Designing an antibody Fv against an XRE-family transcriptional regulator

The target is a Bacillaceae transcriptional regulator containing an XRE-family helix-turn-helix domain. The site is mostly helical, with a short loop between helices, and mixes charged, polar and hydrophobic side chains.

Target sequence: MNNLGERIKRIRLSKDISTEQLAILAGVNQSTISRIESNVRSTTIETLFKICEALEVTIVDLFEDNKNLPPDLLNLIITAKKLSPQQRKKITEMIESFIN

Starting Fv: VH: QVQLKESGPGLVAPSQSLSITCTVSGFSLTSESVHWVRQPPGKGLEWLGMMRGNGLTFYNSALKSRLSISKDNSKSQVFLKMNSLQTDDTAMYYCASLVILESGRKEYWGQGTSVTVSS VL: DIVMTQSPSSLAMSVGQKVTMNCKSSQSLLDKDDGINFLAWYQQKPGQSPKLLIYFASTRESGVPDRFIGSGSGTDFTLTISSVEAEDLADYFCQQKFPSVRTFGGGTKVEIK

Structure prediction before any mutation:
């Protein structure tokens, strides 16, 4: 999980997409892309979803070569997609407290 | 194995519409972009547009009003339509895609299809 | 849109000579955030489809011989063939891939004497 920003950058470059292009496709500021690629903790699950759509990958593809993502972690992510933005914000805060 | 193949009408009268099909194999149109490029006889390459896996399209600004790109993911086909043809639209038409494989990324081009706009 | 200008329009060289051709863009192709130039070089041999030679200004595509050398940054780019071979008879095009609309240069025709 600690190299998610580098994973985003690798996928972006593999598709010949500049940071400006990714920002346009994801509907975010270019500075937002730069911050996420250097420090993923600066973003929300909603923004990560927009990036996934823009790169045409799934959220699972963003994880490093942990070829066996724990099924319960994957289920948490899938379930979070069903939540409201406010509910997802609370889940993000809980996850951040876990990492820190 | 990745392949792209263009097929088109060959000869088209002025003021008519052009329709060209790019049939792909070895990758999914839902995950990779397809680009259209043309080349008039004896001249350089001109990028026409692209379609992303999610269906979003981008077009050459000078030709945008006459171009439309669409696709059928289930048939692995991407379509280029160009309206109001003139003789200077005579060209070789190519489709191309940057494809991400386990062995790495590689750009693939079709062999092209010749279109002549003439009475 | 970004205008790509190539020079010279044509040249003729003997086998073993160094070939240099230039590509200029009307705007910088450098992504300031990652230091990568979104510039590609293509080779088109007579009767064939274009083939990608170089991407990111200086990275060779798989299978491209070491004699093909891309360099430059920002608005000024160069393709060099360090020792040209008979099989290098082709048209060469630069292309900008920045941002969504792509444009090709006018091309450089390389002939072998």
């Amino acid at each position: 999980m600690n190299n998610l920003g580098e994973r985003i950058k690798r996928i972006r470059l593999s598709k010949d997409i500049s940071t400006e292009q990714l920002a346009i496709l994801a509907g975010v500021n270019q500075s937002t892309i730069s911050r996420i690629e250097s420090n993923v903790r600066s973003t929300t699950i909603e923004t990560l979803f927009k990036i996934c759509e823009a790169l045409e990958v799934t959220i699972v593809d963003l994880f490093e070569d942990n070829k066996n993502l724990p099924p319960d972690l994957l289920n948490l992510i899938i379930t979070a997609k069903k939540l409201s933005p406010q509910q997802r914000k609370k889940i993000t805060e809980m996850i951040e407290s876990f990492i820190n | 194995q990745v392949q792209l193949k263009e097929s088109g009408p060959g000869l088209v009268a002025p003021s008519q519409s052009l329709s060209i099909t790019c049939t792909v194999s070895g990758f999914s149109l839902t995950s990779e972009s397809v680009h259209w490029v043309r080349q008039p006889p004896g001249k350089g390459l001109e990028w026409l547009g692209m379609m992303r896996g999610n269906g979003l399209t981008f077009y050459n600004s000078a030709l945008k009003s006459r171009l439309s790109i669409s696709k059928d993911n289930s048939k692995s086909q991407v379509f280029l339509k160009m309206n109001s043809l003139q003789t200077d639209d005579t060209a070789m038409y190519y489709c191309a895609s940057l494809v991400i494989l386990e062995s790495g990324r590689k750009e693939y081009w079709g062999q092209g299809t010749s279109v002549t706009v003439s009475s | 849109d970004i205008v790509m200008t190539q020079s010279p329009s044509s040249l003729a060289m003997s086998v073993g000579q160094k070939v240099t051709m230039n590509c200029k863009s009307s705007q910088s192709l450098l992504d300031k955030d990652d230091g990568i130039n979104f510039l590609a070089w293509y080779q088109q041999k007579p009767g064939q489809s274009p083939k990608l030679l170089i991407y990111f200004a200086s990275t060779r595509e798989s299978g491209v011989p070491d004699r093909f050398i891309g360099s430059g940054s920002g608005t000024d780019f160069t393709l060099t063939i360090s020792s040209v071979e008979a099989e290098d008879l082709a048209d060469y095009f630069c292309q900008q891939k920045f941002p969504s609309v792509r444009t090709f240069g006018g091309g450089t025709k390389v002939e072998i004497k």

Residues are numbered sequentially along each chain, not by an antibody scheme. All structures and binding outcomes here are computed predictions, not measurements. Each variant is built on and compared with the working design, the best so far.

The first variant is heavy-chain Arg105→Gly, in CDR-H3. The arginine forms a salt bridge with target Asp16 and a hydrogen bond to the backbone of target Leu13. Under this variant, interaction with the target is predicted to be disfavoured. Glycine keeps no steady contact, and a new touch between light-chain Pro99 and target Gln21 apparently cannot make up for it.

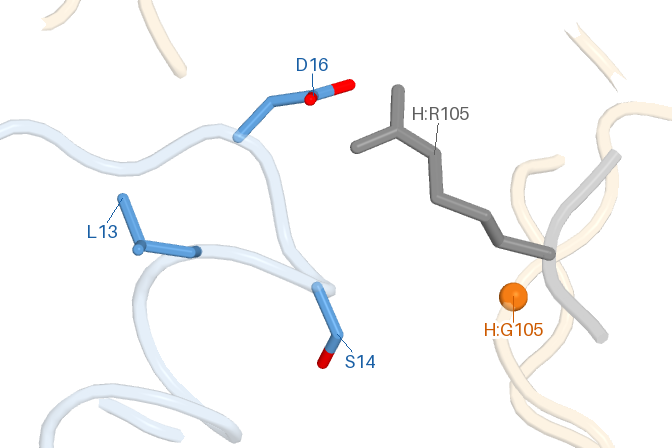
Heavy-chain Arg105→Gly near target Leu13, Ser14 and Asp16, with the old side chain gray, the new one orange and target residues blue. These views use one predicted model apiece and draw its polar contacts as dashes; the text goes by what most predictions agree on, which may be fewer bonds.

Next come heavy-chain Ser33→Asn and light-chain Phe56→Tyr. The serine grazes target Glu56, and the phenylalanine rests on target Leu13. What the pair produces is much weaker predicted binding. The complex cannot be modelled with confidence, so neither mutation can be singled out.

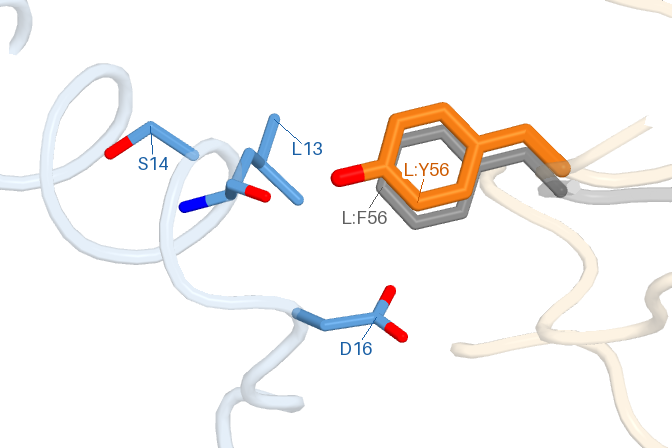
Light-chain Phe56→Tyr near target Leu13, Ser14 and Asp16.

Light-chain Phe38→Leu replaces a CDR-L1 ring that lies against the target's Asp16, Ile17 and Ser18 loop. It renders the modelled binder far less sticky, with no reliable placement on the target. Leucine is also hydrophobic, so the loop probably needs the broad, flat face of a ring.

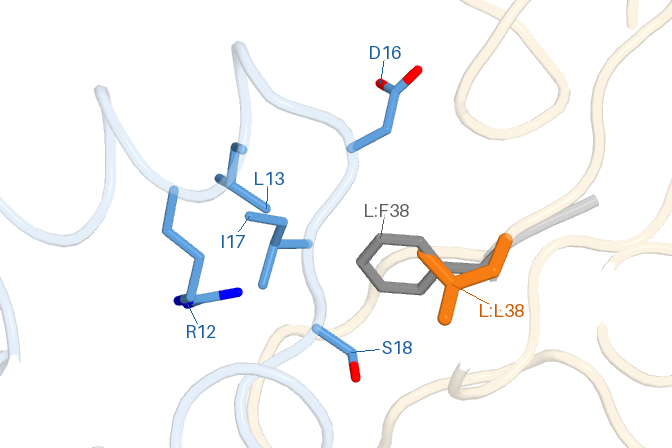
Light-chain Phe38→Leu near target Arg12, Leu13, Asp16, Ile17 and Ser18.

Heavy-chain Glu32→Trp and Leu56→Val change residues that only brush target Lys15 and Leu25, respectively. Predicted binding deteriorates against the working design. The tryptophan settles against Lys15, the valine has no steady contact, and heavy-chain Arg105 loses its hydrogen bond to target Leu13. That loss may matter, but either mutation could be responsible.

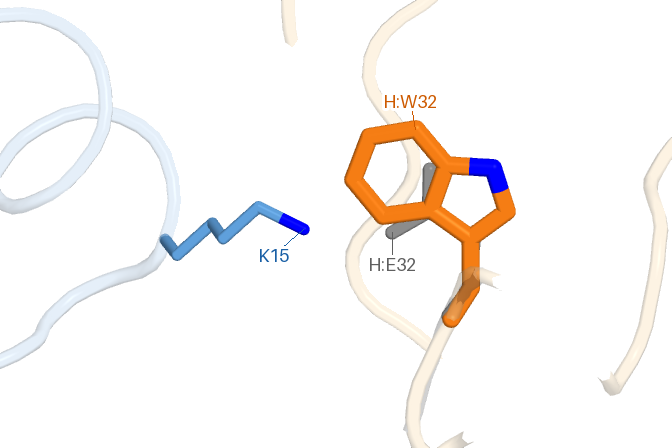
Heavy-chain Glu32→Trp near target Lys15, with the old binder laid onto the new pose.

Heavy-chain Gly53→Tyr is paired with light-chain Asp31→Ser. The glycine's backbone hydrogen-bonds to target Glu56, while the aspartate bridges to target Arg12 and hydrogen-bonds to the side chain and backbone of target Thr19. Under this variant, interaction is predicted to be strongly disfavoured. No trustworthy pose emerges. Crowding by tyrosine and loss of the carboxylate are both plausible causes.

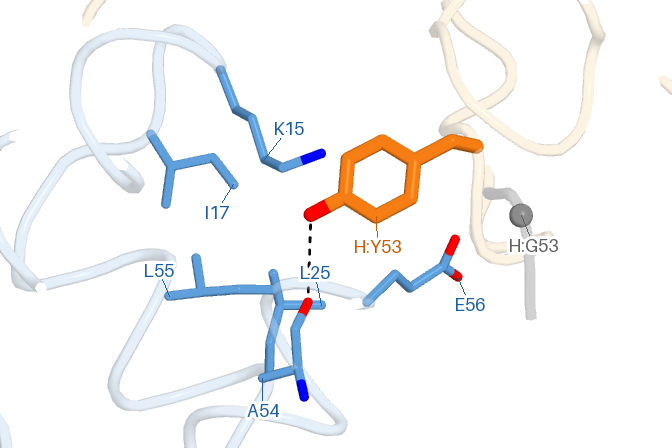
Heavy-chain Gly53→Tyr near target Lys15, Ile17, Leu25, Ala54, Leu55 and Glu56.

Light-chain Lys97→Ile changes a CDR-L3 residue that touches target Asp16 and forms a salt bridge with it. What it produces is weaker predicted binding. Isoleucine still touches Asp16, and light-chain Phe56 now does too, but the salt bridge is gone. Heavy-chain Leu98 and Glu107 no longer meet Asp16, and heavy-chain Arg52 leaves target Leu25. Nonpolar contact seems a poor substitute for a positive charge beside this carboxylate.

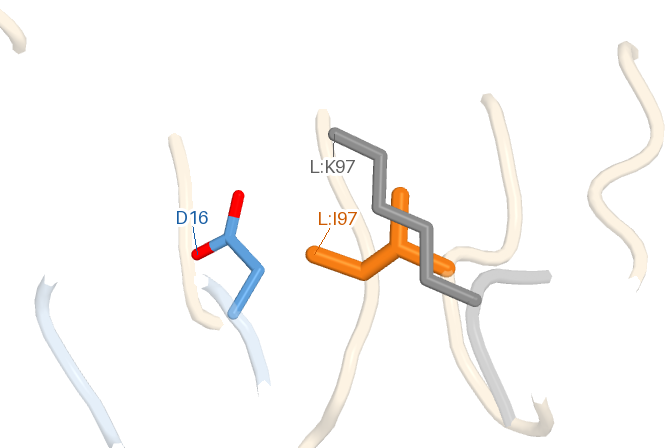
Light-chain Lys97→Ile near target Asp16.

Heavy-chain Thr30→Arg alters a CDR-H1 residue in marginal contact with target Glu56. It leaves the modelled binder about as sticky as before and is not kept. The arginine finds no lasting partner, which suggests that this position is too peripheral for its charge to help.

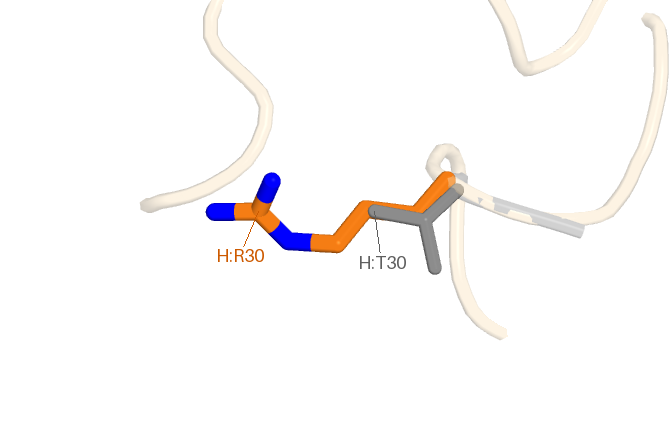
Heavy-chain Thr30→Arg, with no target residue close enough to be drawn.

Light-chain Phe56→Met replaces the ring on target Leu13 with a flexible chain. Predicted binding falls below that of the working design. Methionine still meets Leu13, and heavy-chain Glu32 gains a salt bridge with target Lys15, but heavy-chain Arg105 loses its hydrogen bond to Leu13. The rigid ring may help hold this patch in register.

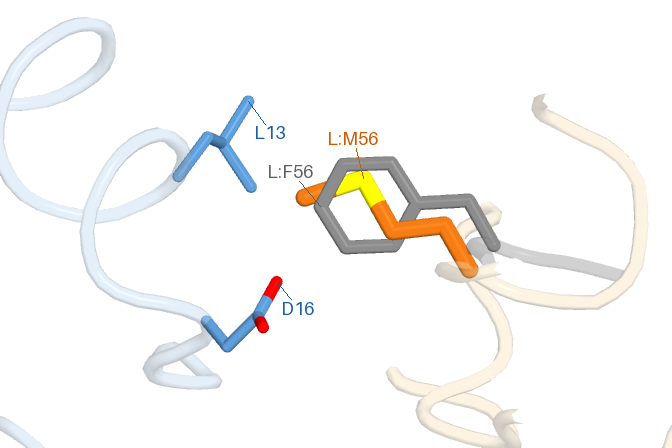
Light-chain Phe56→Met near target Leu13 and Asp16.

Heavy-chain Leu98→Thr comes with light-chain Phe56→Lys. The leucine lies against target Lys15 and Asp16, and the phenylalanine against target Leu13. Under this variant, interaction is predicted to be heavily disfavoured, and the pose is too uncertain to read. Both mutations make a hydrophobic contact more polar, a possible cause, though their effects cannot be separated.

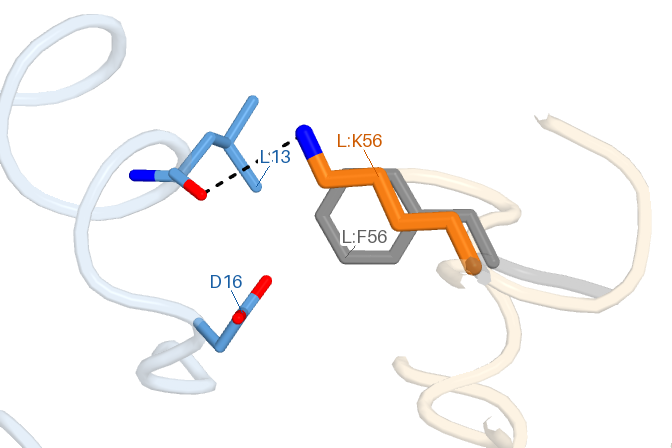
Light-chain Phe56→Lys near target Leu13 and Asp16.

Light-chain Phe38→Tyr adds a hydroxyl to the ring covering target Asp16, Ile17 and Ser18. What it produces is tighter predicted binding, and it enters the working design. Tyrosine keeps those contacts and hydrogen-bonds to target Arg12 and the Ile17 backbone, although light-chain Asp31 loses its salt bridge with Arg12. The gain probably comes from adding polar bonds while preserving the flat face that leucine lacks.

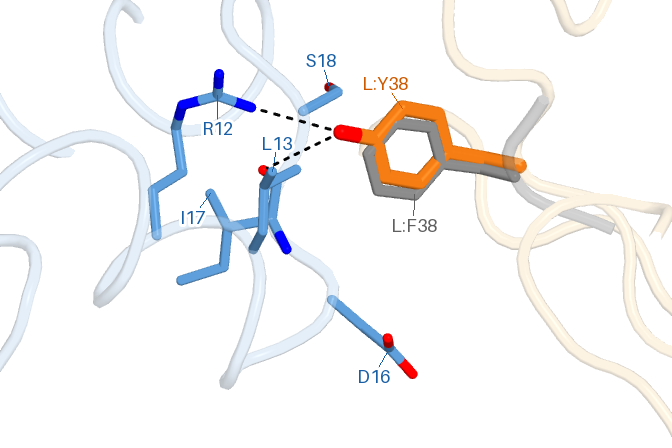
Light-chain Phe38→Tyr near target Arg12, Leu13, Asp16, Ile17 and Ser18.

Heavy-chain Asn54→His changes a CDR-H2 residue that leans on target Glu56 and hydrogen-bonds to it through its own backbone. It renders the modelled binder stickier and is carried forward. Histidine makes the same contacts, so they do not explain the gain.

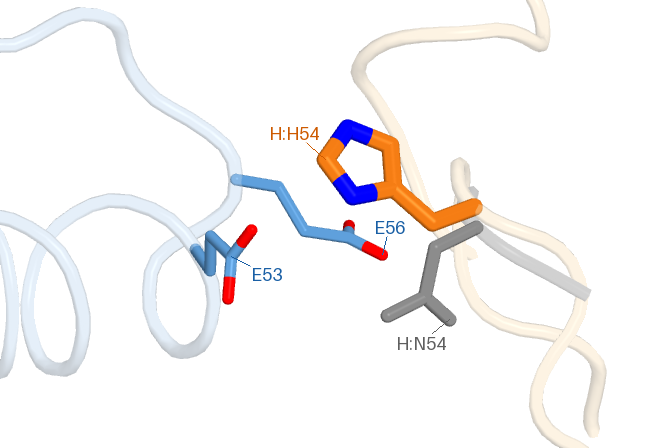
Heavy-chain Asn54→His near target Glu53 and Glu56.

Heavy-chain Arg105→Tyr replaces the arginine that bonds to target Leu13 and Asp16 and, in this working design, also touches target Ser14. Predicted binding deteriorates sharply. Tyrosine keeps only the Ser14 contact, and light-chain Tyr38 comes away from Asp16. Taken with the glycine result, this suggests that the position needs arginine's charge and hydrogen bonding, which bulk cannot replace.

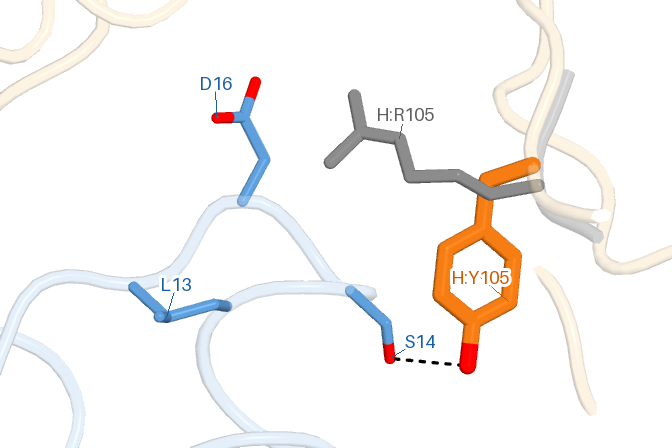
Heavy-chain Arg105→Tyr near target Leu13, Ser14 and Asp16.

Light-chain Asp33→Phe is combined with light-chain Phe98→Leu. The aspartate touches target Thr19, Gln30 and Ser34 and hydrogen-bonds to Gln30, while Phe98 rests on target Ser18. Under this variant, interaction is predicted to be favoured, and both mutations join the working design. Phe33 gives up the hydrogen bond but spreads across the same residues and target Ser31. The Leu98 backbone hydrogen-bonds to target Ser18 and Gln21, and the light-chain Lys97 backbone also reaches Gln21, while light-chain Tyr38 loses contact with target Asp16. Broader coverage by the ring and a closer approach of CDR-L3 could both contribute, and neither mutation is tested alone.

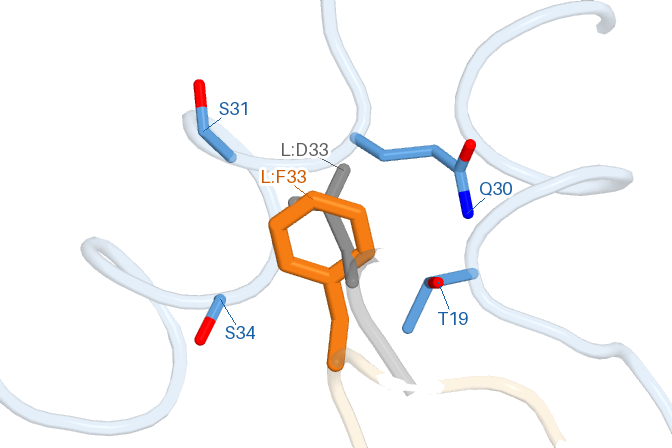
Light-chain Asp33→Phe near target Thr19, Gln30, Ser31 and Ser34.

Light-chain Phe33→Lys and Asp34→Glu change the ring on target Thr19, Gln30, Ser31 and Ser34, and the aspartate that bridges to target Arg12 and touches Thr19. What they produce is much weaker predicted binding. Lysine only skims Ser31 and Ser34. Glutamate keeps the salt bridge but no longer lies against Arg12 and Thr19, and it approaches target Glu37. Lost packing and like-charge repulsion may both be involved.

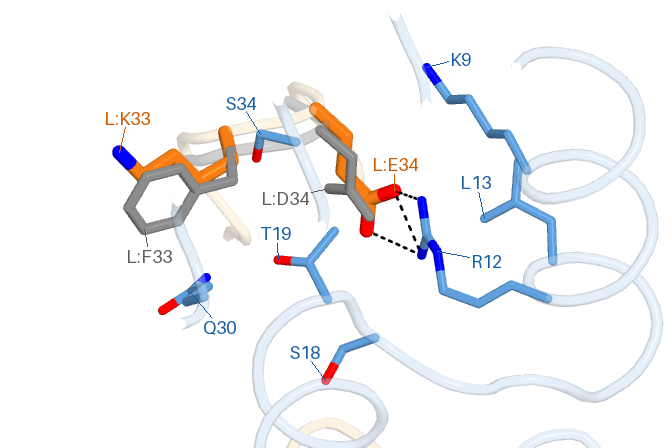
Light-chain Asp34→Glu and Phe33→Lys near target Lys9, Arg12, Leu13, Ser18, Thr19, Gln30 and Ser34.

Heavy-chain Arg52→Glu is paired with heavy-chain Arg105→Asn. Arg52 lies against target Leu25, hydrogen-bonds to the target Ala54 backbone and bridges to target Glu56, while Arg105 engages target Leu13 and Asp16. The pair renders the modelled binder far less sticky, and no dependable pose is found. Removing the positive partners of acidic residues is a likely cause, but the share due to Arg52 is unknown.

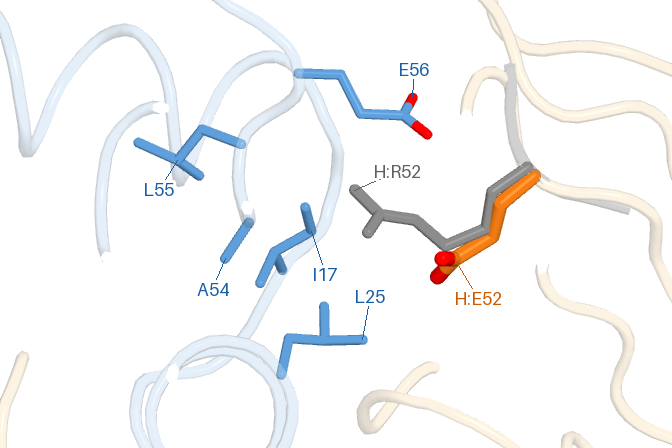
Heavy-chain Arg52→Glu near target Ile17, Leu25, Ala54, Leu55 and Glu56, with the variant laid onto the earlier design's pose.

The best design overall carries heavy-chain Asn54→His and light-chain Asp33→Phe, Phe38→Tyr and Phe98→Leu. It is predicted to bind far better than the starting Fv, with a confidently modelled interface.

Final Fv: VH: QVQLKESGPGLVAPSQSLSITCTVSGFSLTSESVHWVRQPPGKGLEWLGMMRGHGLTFYNSALKSRLSISKDNSKSQVFLKMNSLQTDDTAMYYCASLVILESGRKEYWGQGTSVTVSS VL: DIVMTQSPSSLAMSVGQKVTMNCKSSQSLLDKFDGINYLAWYQQKPGQSPKLLIYFASTRESGVPDRFIGSGSGTDFTLTISSVEAEDLADYFCQQKLPSVRTFGGGTKVEIK

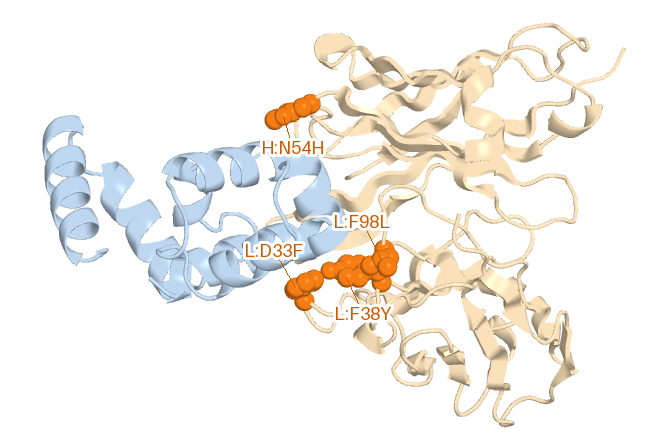
The whole final complex, with the target pale blue, the binder pale orange and side chains that differ from the start as orange spheres.

The predictions favour positive partners for the target's acidic residues. Target Asp16 is best served by heavy-chain Arg105 and light-chain Lys97. Target Glu56 is held by heavy-chain Arg52 and the backbone of heavy-chain Gly53 and His54, where histidine outperforms asparagine. Target Arg12 pairs with light-chain Asp34, and target Thr19 with light-chain Asp31, though these aspartates are never changed alone.

They also favour aromatic rings on the light chain: Phe56 on target Leu13, and Tyr38 over the target's Ile17 and Ser18, hydrogen-bonded to Arg12. Light-chain Phe33, across the target's Thr19 and Gln30 patch, is supported together with light-chain Leu98, whose backbone meets target Ser18 and Gln21. Heavy-chain Leu98 and Ile100 supply nonpolar contact around target Lys15.

The changes to avoid, on these predictions, are removing the positive charges around target Asp16 and swapping the rings at light-chain 38 or 56 for aliphatic side chains. A longer acid at light-chain 34, near target Glu37, is suspect, and a charge added at the rim, as at heavy-chain 30, brings no predicted benefit.